# Fitting a nanobody to a DCL family protein

The surface covered on this target, a DCL family protein from Hyphomicrobiales, combines helical side chains with a short strand and neighboring loops. Hydrophobic residues sit among polar glutamines.

Target sequence: MARRQDIVIGSEVFTTQAEARARFRSILYKYRLGETIDAADAQFMTLALQRHPEAATKIGSGIQSFQVRAADFGTRCFWVNRVDGTSEKFSFNACYKPASNK

Starting nanobody: QVQLVESGGGLVQAGGSLRLSCAASGRTFSKGVTGWFRRAPGKEREFVATIGLSDGYEFYTDSVKGRFTISRDHAKNTVSLQMNSLRPEDTAVYYCAAWESQIIMSGPELYQYWGQGTRVTVSA

The predicted pose of the binder on its target:
């Protein structure tokens, strides 16, 4: 049973932002750098990215796949690979946080 | 649950045409995305074409542009792939796939629902 303040992404329900963050981090650190994200995680990421305040810009022409790449200071970041061959990074924090205050 | 059934496959001479159909049960084809993928012998599934069911936006892989046309029929609850100017390289099992997302998607792993496939053989 989902409550009003819960974060719902597909069939997954998170009762706190910390729970949602942990879910994204479990995906982010599951893969080697440069690796394409597997089917089940990619389906979750497709739904998650649509929550991003800049979803339309990040998705662009359409989604081909998701990838984990190196980011600043030895960290890692999600990237969306688009159907037209272009790619774009995005913050997973923006996928679960309220749009107006983050 | 969505169930997808492909039909229309067969044997055809190079230069010929076939029309594949994908019927959905358990929901209408009024929203979401439907795509066609194919698997040639010894190869992995590759993207062919996709259509957004609410807006009708179409996207094709380069090798089929101008030869294949994807279309939707809301009244019949079907998505079709008209394949013209067929080549031996088009020989494959063709799969219909669907997902409730409104996003155009070319990656096969992004689709949750799949049909069983229909075989297309294009002879020289």
């Amino acid at each position: 049973m989902a409550r009003r303040q819960d974060i719902v992404i597909g069939s997954e329900v998170f009762t706190t932002q910390a729970e949602a963050r942990a879910r994204f981090r479990s995906i982010l650190y599951k893969y080697r750098l440069g690796e394409t994200i597997d089917a089940a995680d990619a389906q979750f990421m497709t739904l998650a990215l649509q929550r991003h305040p800049e979803a339309a810009t990040k998705i662009g022409s359409g989604i081909q796949s998701f990838q984990v790449r190196a980011a600043d200071f030895g960290t890692r970041c999600f990237w969306v690979n688009r159907v037209d061959g272009t790619s774009e990074k995005f913050s997973f924090n923006a996928c679960y946080k309220p749009a107006s205050n983050k | 649950q969505v169930q997808l059934v492909e039909s229309g496959g067969g044997l055809v001479q190079a230069g010929g045409s076939l029309r594949l159909s994908c019927a959905a049960s358990g929901r209408t084809f009024s929203k979401g995305v439907t795509g066609w993928f194919r698997r040639a012998p010894g190869k992995e599934r590759e993207f062919v074409a996709t259509i957004g069911l609410s807006d009708g936006y179409e996207f094709y892989t380069d090798s089929v542009k101008g030869r294949f046309t994807i279309s939707r029929d809301h009244a019949k609850n079907t998505v079709s792939l008209q394949m013209n100017s067929l080549r031996p390289e088009d020989t494959a099992v063709y799969y219909c796939a669907a997902w409730e997302s409104q996003i155009i998607m070319s990656g096969p792993e992004l689709y949750q629902y799949w049909g069983q496939g229909t075989r297309v053989t294009v002879s020289a």

The nanobody engages mainly through CDR3, its third binding loop, which meets the target's helical Gln43, Leu47 and Gln50 and extends to Ile63, Gln64 and Phe66. All structures and binding effects here are computed predictions, not experimental results.

Each variant edits the incumbent, the best binder so far, and is compared with it. Edited positions lie in CDR3 unless noted.

## 1. F59E/I103L

Binder Phe59, in CDR2, rests against target Val83, while Ile103 touches target Gln50, Ile59 and Ile63. What happens with glutamate and leucine in their places?

Prediction: The variant is predicted to bind far more weakly, with no reliable pose. Putting charge against valine may be costly, but neither edit is tested alone.

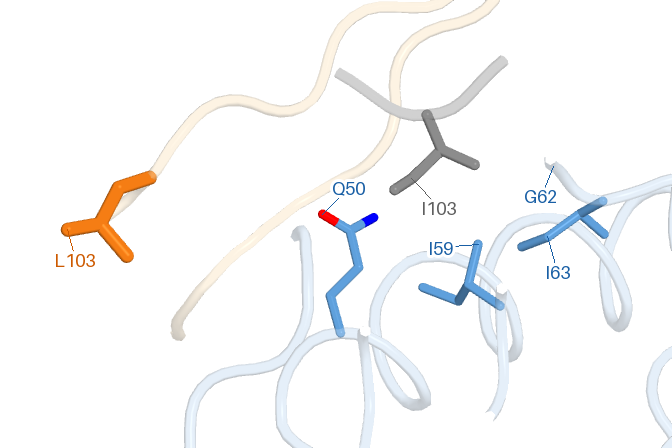
I103L overlaid on the earlier pose near target Gln50, Ile59 and Ile63, with the old side chain gray, the new one orange and target residues blue. Each close-up shows one of several predicted models, with close polar atoms joined by dashes; the text goes by what most predictions agree on, which may be fewer bonds.

## 2. W99M

Binder Trp99 leans on target Leu47. How does a slimmer methionine fare?

Prediction: This edit is predicted to stabilize the complex greatly and is carried forward. Met99 contacts target Gln43 instead. Its flexible chain may settle against the helix more easily in this version of the loop.

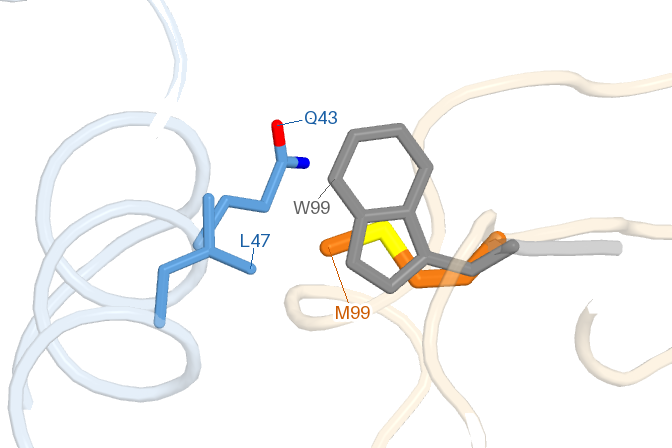
W99M beside target Gln43 and Leu47.

## 3. S101L/L110N

Binder Ser101 hydrogen-bonds to target Gln50, and Leu110 nestles among target Ala42, Ile63, Gln64 and Phe66. What if the first becomes hydrophobic and the second polar?

Prediction: The pair is predicted to destabilize the complex severely and is dropped. No dependable pose emerges. Asparagine probably suits that largely nonpolar patch poorly, though losing serine's hydroxyl could also matter.

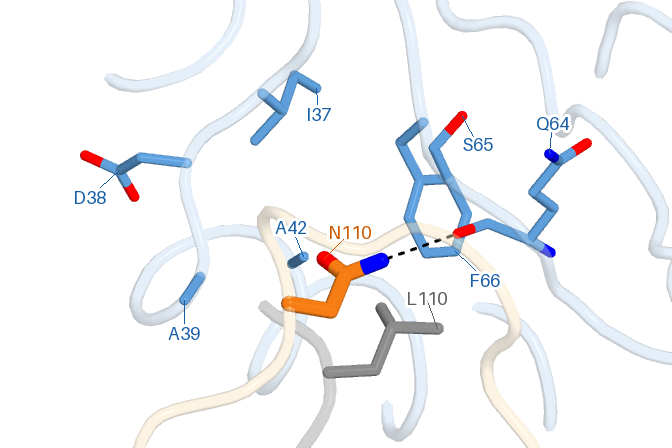
L110N near target Ala42, Gln64 and Phe66.

## 4. Q102D

Binder Gln102 has no lasting contact with the target. Does a shorter, negatively charged aspartate make a difference?

Prediction: The variant is predicted to bind more tightly and becomes the incumbent. Asp102 also lacks a steady partner, so contacts do not explain the gain.

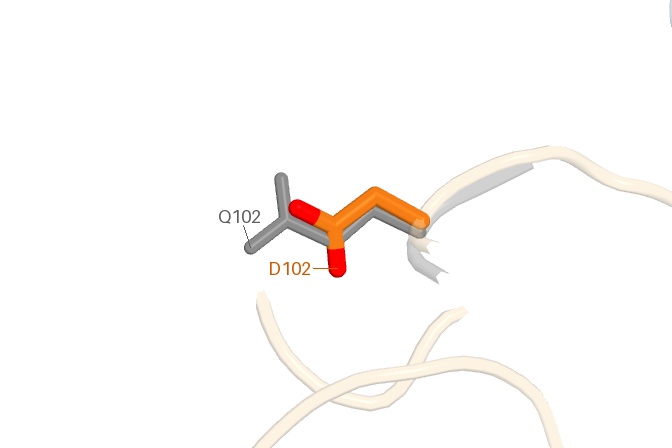
Q102D, with no target residue close enough to draw.

## 5. S106L/L110H

Binder Ser106 shares a backbone hydrogen bond with target Ile63, which also borders the patch holding the binder's Leu110. How do leucine at 106 and histidine at 110 compare?

Prediction: Binding is predicted to be much weaker, and the pose is uncertain. Leucine may crowd the paired backbones, or histidine's polar ring may fit the patch badly.

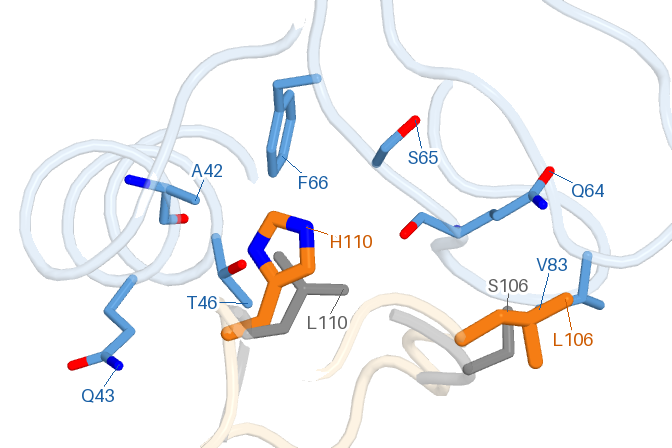
S106L/L110H overlaid on the earlier pose near target Ala42, Phe66 and Val83.

## 6. I104K/S106A

Binder Ile104 and Ser106 both hydrogen-bond to target Ile63, backbone to backbone. What follows when they become lysine and alanine?

Prediction: Together they are predicted to destabilize the complex sharply, so the incumbent stays. With no trustworthy pose, this variant alone cannot separate the added charge from the lost hydroxyl.

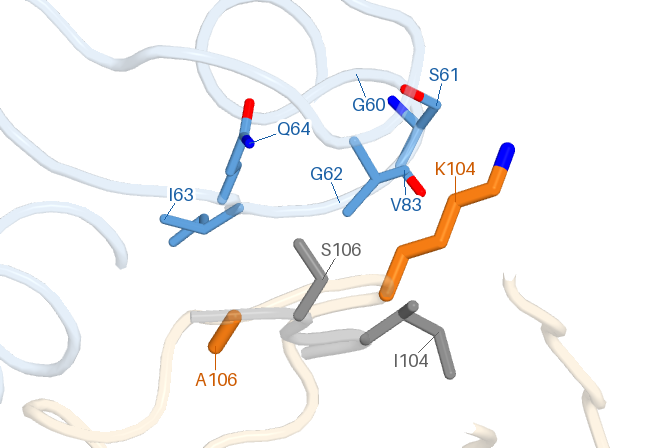
I104K/S106A overlaid on the earlier pose near target Gly62, Ile63 and Val83.

## 7. I104K

What does lysine alone do in place of binder Ile104, a backbone partner of target Ile63?

Prediction: The variant is predicted to bind far more weakly, although the backbone bond survives. The side chain is the likely cause: branched, nonpolar isoleucine may suit the neighboring target loop better than a long, charged lysine. This edit could account for the previous loss.

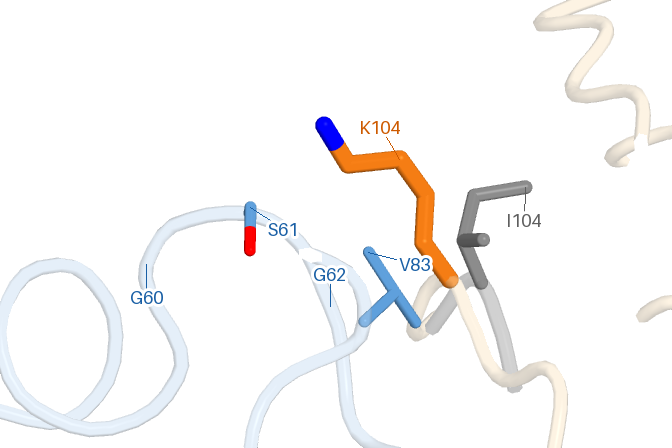
I104K beside target Gly60, Ser61, Gly62 and Val83.

## 8. S106N/G107N

The backbones of binder Ser106 and Gly107 bond to those of target Ile63 and Gln64, respectively. What is the effect of asparagine at both?

Prediction: A large destabilization is predicted, with no clear binding arrangement. Glycine allows close approach and unusual backbone angles, which this stretch may need, though either edit could be responsible.

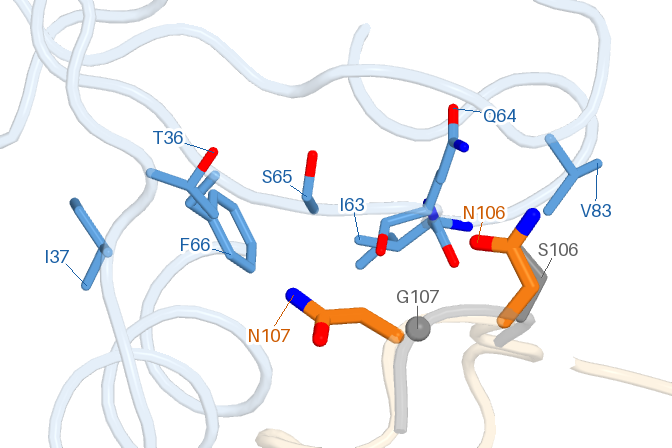
S106N/G107N overlaid on the earlier pose near target Ile63, Gln64 and Val83.

## 9. S101L/L110N

Binder Ser101 still bonds to target Gln50, and Leu110 still sits by target Ile63 and Phe66. How does this pair of edits fare now that the binder carries Asp102?

Prediction: Once again the variant is predicted to bind much more weakly and cannot be placed reliably. Asp102 apparently does not compensate.

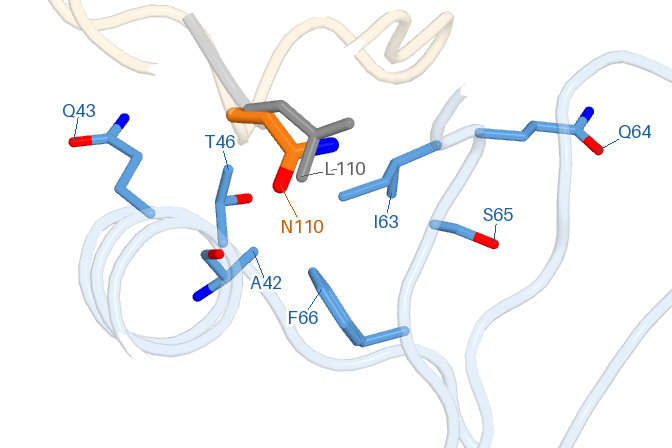
L110N overlaid on the earlier pose near target Ala42, Ile63 and Phe66.

## 10. Q112K

Binder Gln112 only grazes target Gln43. Does a positive charge here matter?

Prediction: Predicted binding is essentially unchanged, and the incumbent stays. Lys112 brushes the same glutamine just as lightly, consistent with a position at the interface's edge.

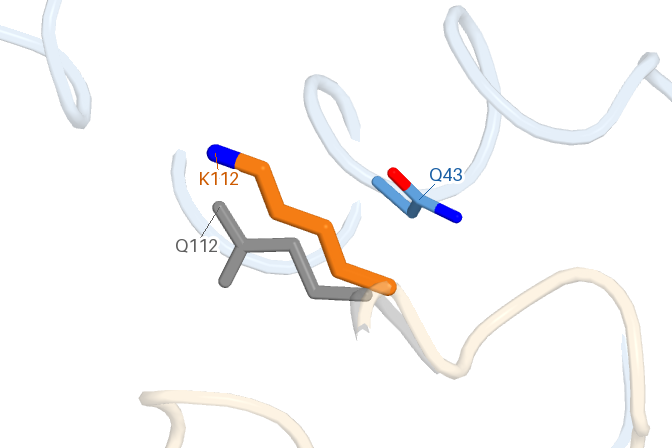
Q112K beside target Gln43.

## 11. E100V/L110F

Binder Glu100 scarcely reaches target Leu47, while Leu110 occupies the patch between target Ala42 and Phe66. What do valine and phenylalanine bring?

Prediction: They are predicted to destabilize the complex greatly, leaving the pose unresolved. Phenylalanine is hydrophobic but may be too bulky, and removing glutamate's charge may contribute.

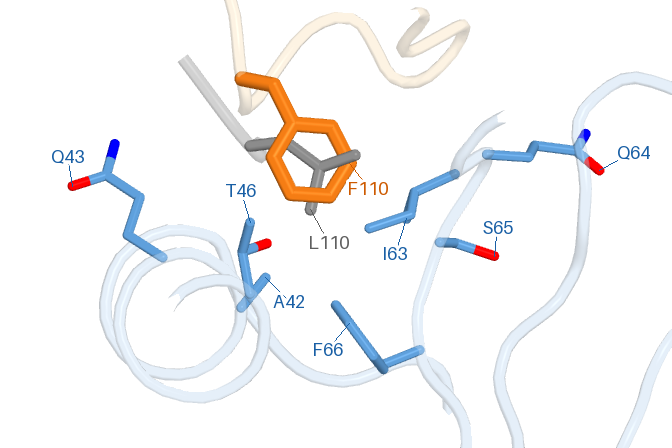
L110F among target Ala42, Thr46, Ile63 and Phe66.

## 12. Q112D

What if binder Gln112, in glancing contact with target Gln43, takes a negative charge?

Prediction: This variant is predicted to bind far more weakly. Asp112 gains a hydrogen bond to target Gln43, but binder Met99 loses its contact with that residue. The new bond may come at the expense of more useful packing.

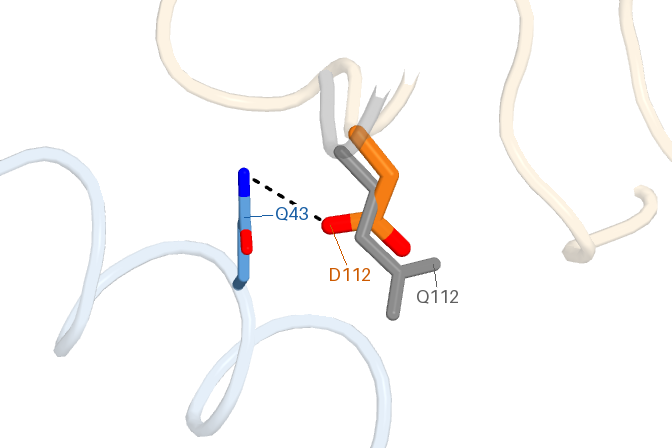
Q112D beside target Gln43.

## 13. S106T/Q112K

Binder Ser106 pairs with the backbone of target Ile63, and Gln112 skims target Gln43. How do threonine and lysine perform together?

Prediction: The pair is predicted to stabilize the complex, and both edits are kept. Thr106 retains the backbone bond and touches target Val83, while Lys112 remains peripheral. Since Q112K alone was neutral, threonine's extra methyl group is the likelier contributor.

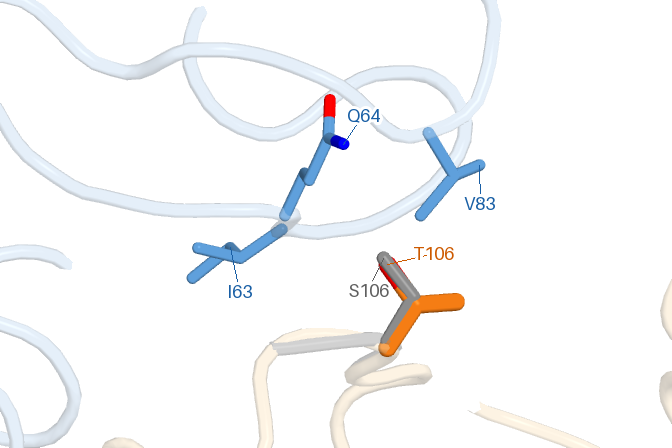
S106T near target Ile63, Gln64 and Val83.

## 14. T106M/G107D

Binder Thr106 contacts target Ile63 and Val83, and Gly107 bonds to the backbone of target Gln64. What happens with methionine and aspartate here?

Prediction: The variant is predicted to bind much more weakly, without a convincing pose. As with the asparagines, larger side chains may obstruct backbone pairing, and burying a charge could add to the cost.

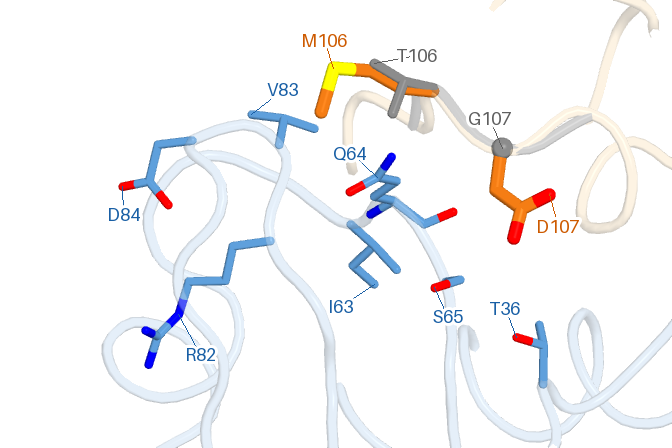
T106M/G107D overlaid on the earlier pose near target Ile63, Gln64 and Val83.

## 15. S101Q

Binder Ser101 hydrogen-bonds to target Gln50. What does a longer polar side chain change?

Prediction: The complex is predicted to be about as stable as before, so serine stays. Gln101 keeps the bond and reaches target Thr46 and Leu47, but binder Met99 loses touch with Leu47. These changes may cancel out.

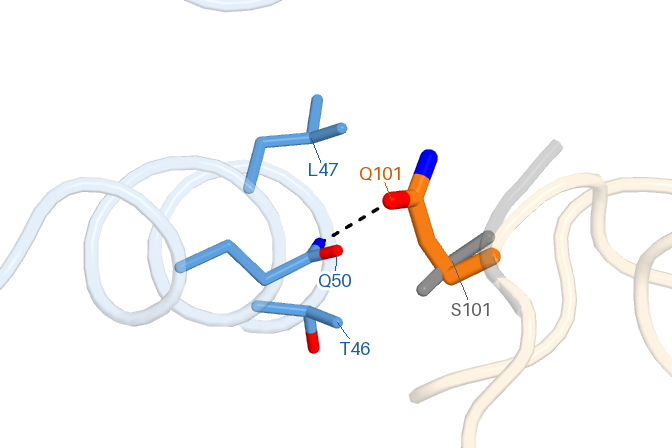
S101Q beside target Thr46, Leu47 and Gln50.

## 16. M99W/T106A

In the incumbent, Met99 lies against target Gln43 and Leu47, and Thr106 meets target Ile63 and Val83. What comes of restoring tryptophan while trimming threonine to alanine?

Prediction: The variant is predicted to bind more tightly and takes over. Trp99 contacts both helix residues and hydrogen-bonds to target Thr46 and the Gln43 backbone. Ala106 keeps its backbone bond but gives up Val83. Elsewhere, binder Ser101 and Asp102 gain hydrogen bonds to target Thr46 and Gln50, respectively, while Leu110 loses target Ala42.

Methionine was strongly favored earlier, so the preference at 99 probably depends on the surrounding loop, which may now sit differently. Neither edit can be credited alone.

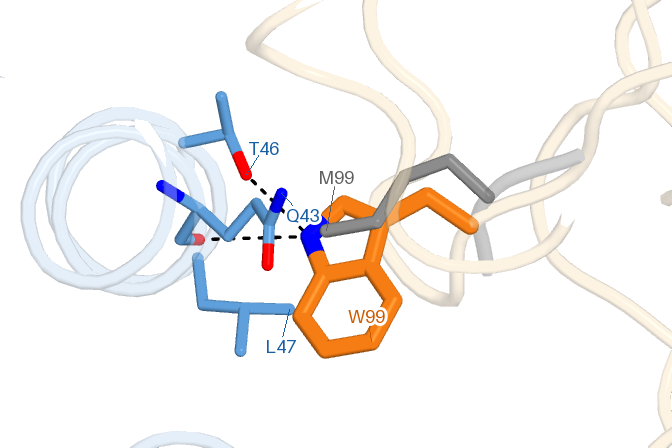
M99W beside target Gln43, Thr46 and Leu47.

## What this target wants from a binder

Variant 16 is the best overall. It differs from the start by Q102D/S106A/Q112K and is predicted to bind far more tightly.

Final sequence: QVQLVESGGGLVQAGGSLRLSCAASGRTFSKGVTGWFRRAPGKEREFVATIGLSDGYEFYTDSVKGRFTISRDHAKNTVSLQMNSLRPEDTAVYYCAAWESDIIMAGPELYKYWGQGTRVTVSA

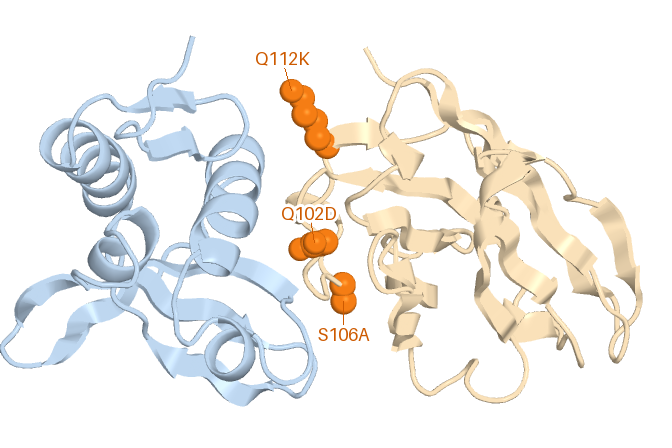
The final complex, with the target pale blue, the binder pale orange and side chains that differ from the start as orange spheres.

The predictions favor a CDR3 that pairs its backbone with target Ile63 through positions 104, 106 and 107. They prefer isoleucine over lysine at 104, a small residue such as alanine or threonine at 106, and retaining glycine at 107.

Hydrophobic contacts flank this pairing: binder Phe59 against target Val83, Ile103 against target Ile59 and Ile63, and Leu110 against target Thr46, Ile63 and Phe66. Every variant replacing these binder residues is predicted to bind far more weakly, though each carries two edits.

Along the target helix, the predictions favor tryptophan or methionine at binder position 99, depending on context, and aspartate at 102. They accept serine or glutamine at 101, and glutamine or lysine at 112. They argue against lysine at 104, larger residues at 106 and 107 together, and aspartate at 112, where a new hydrogen bond comes with lost packing nearby.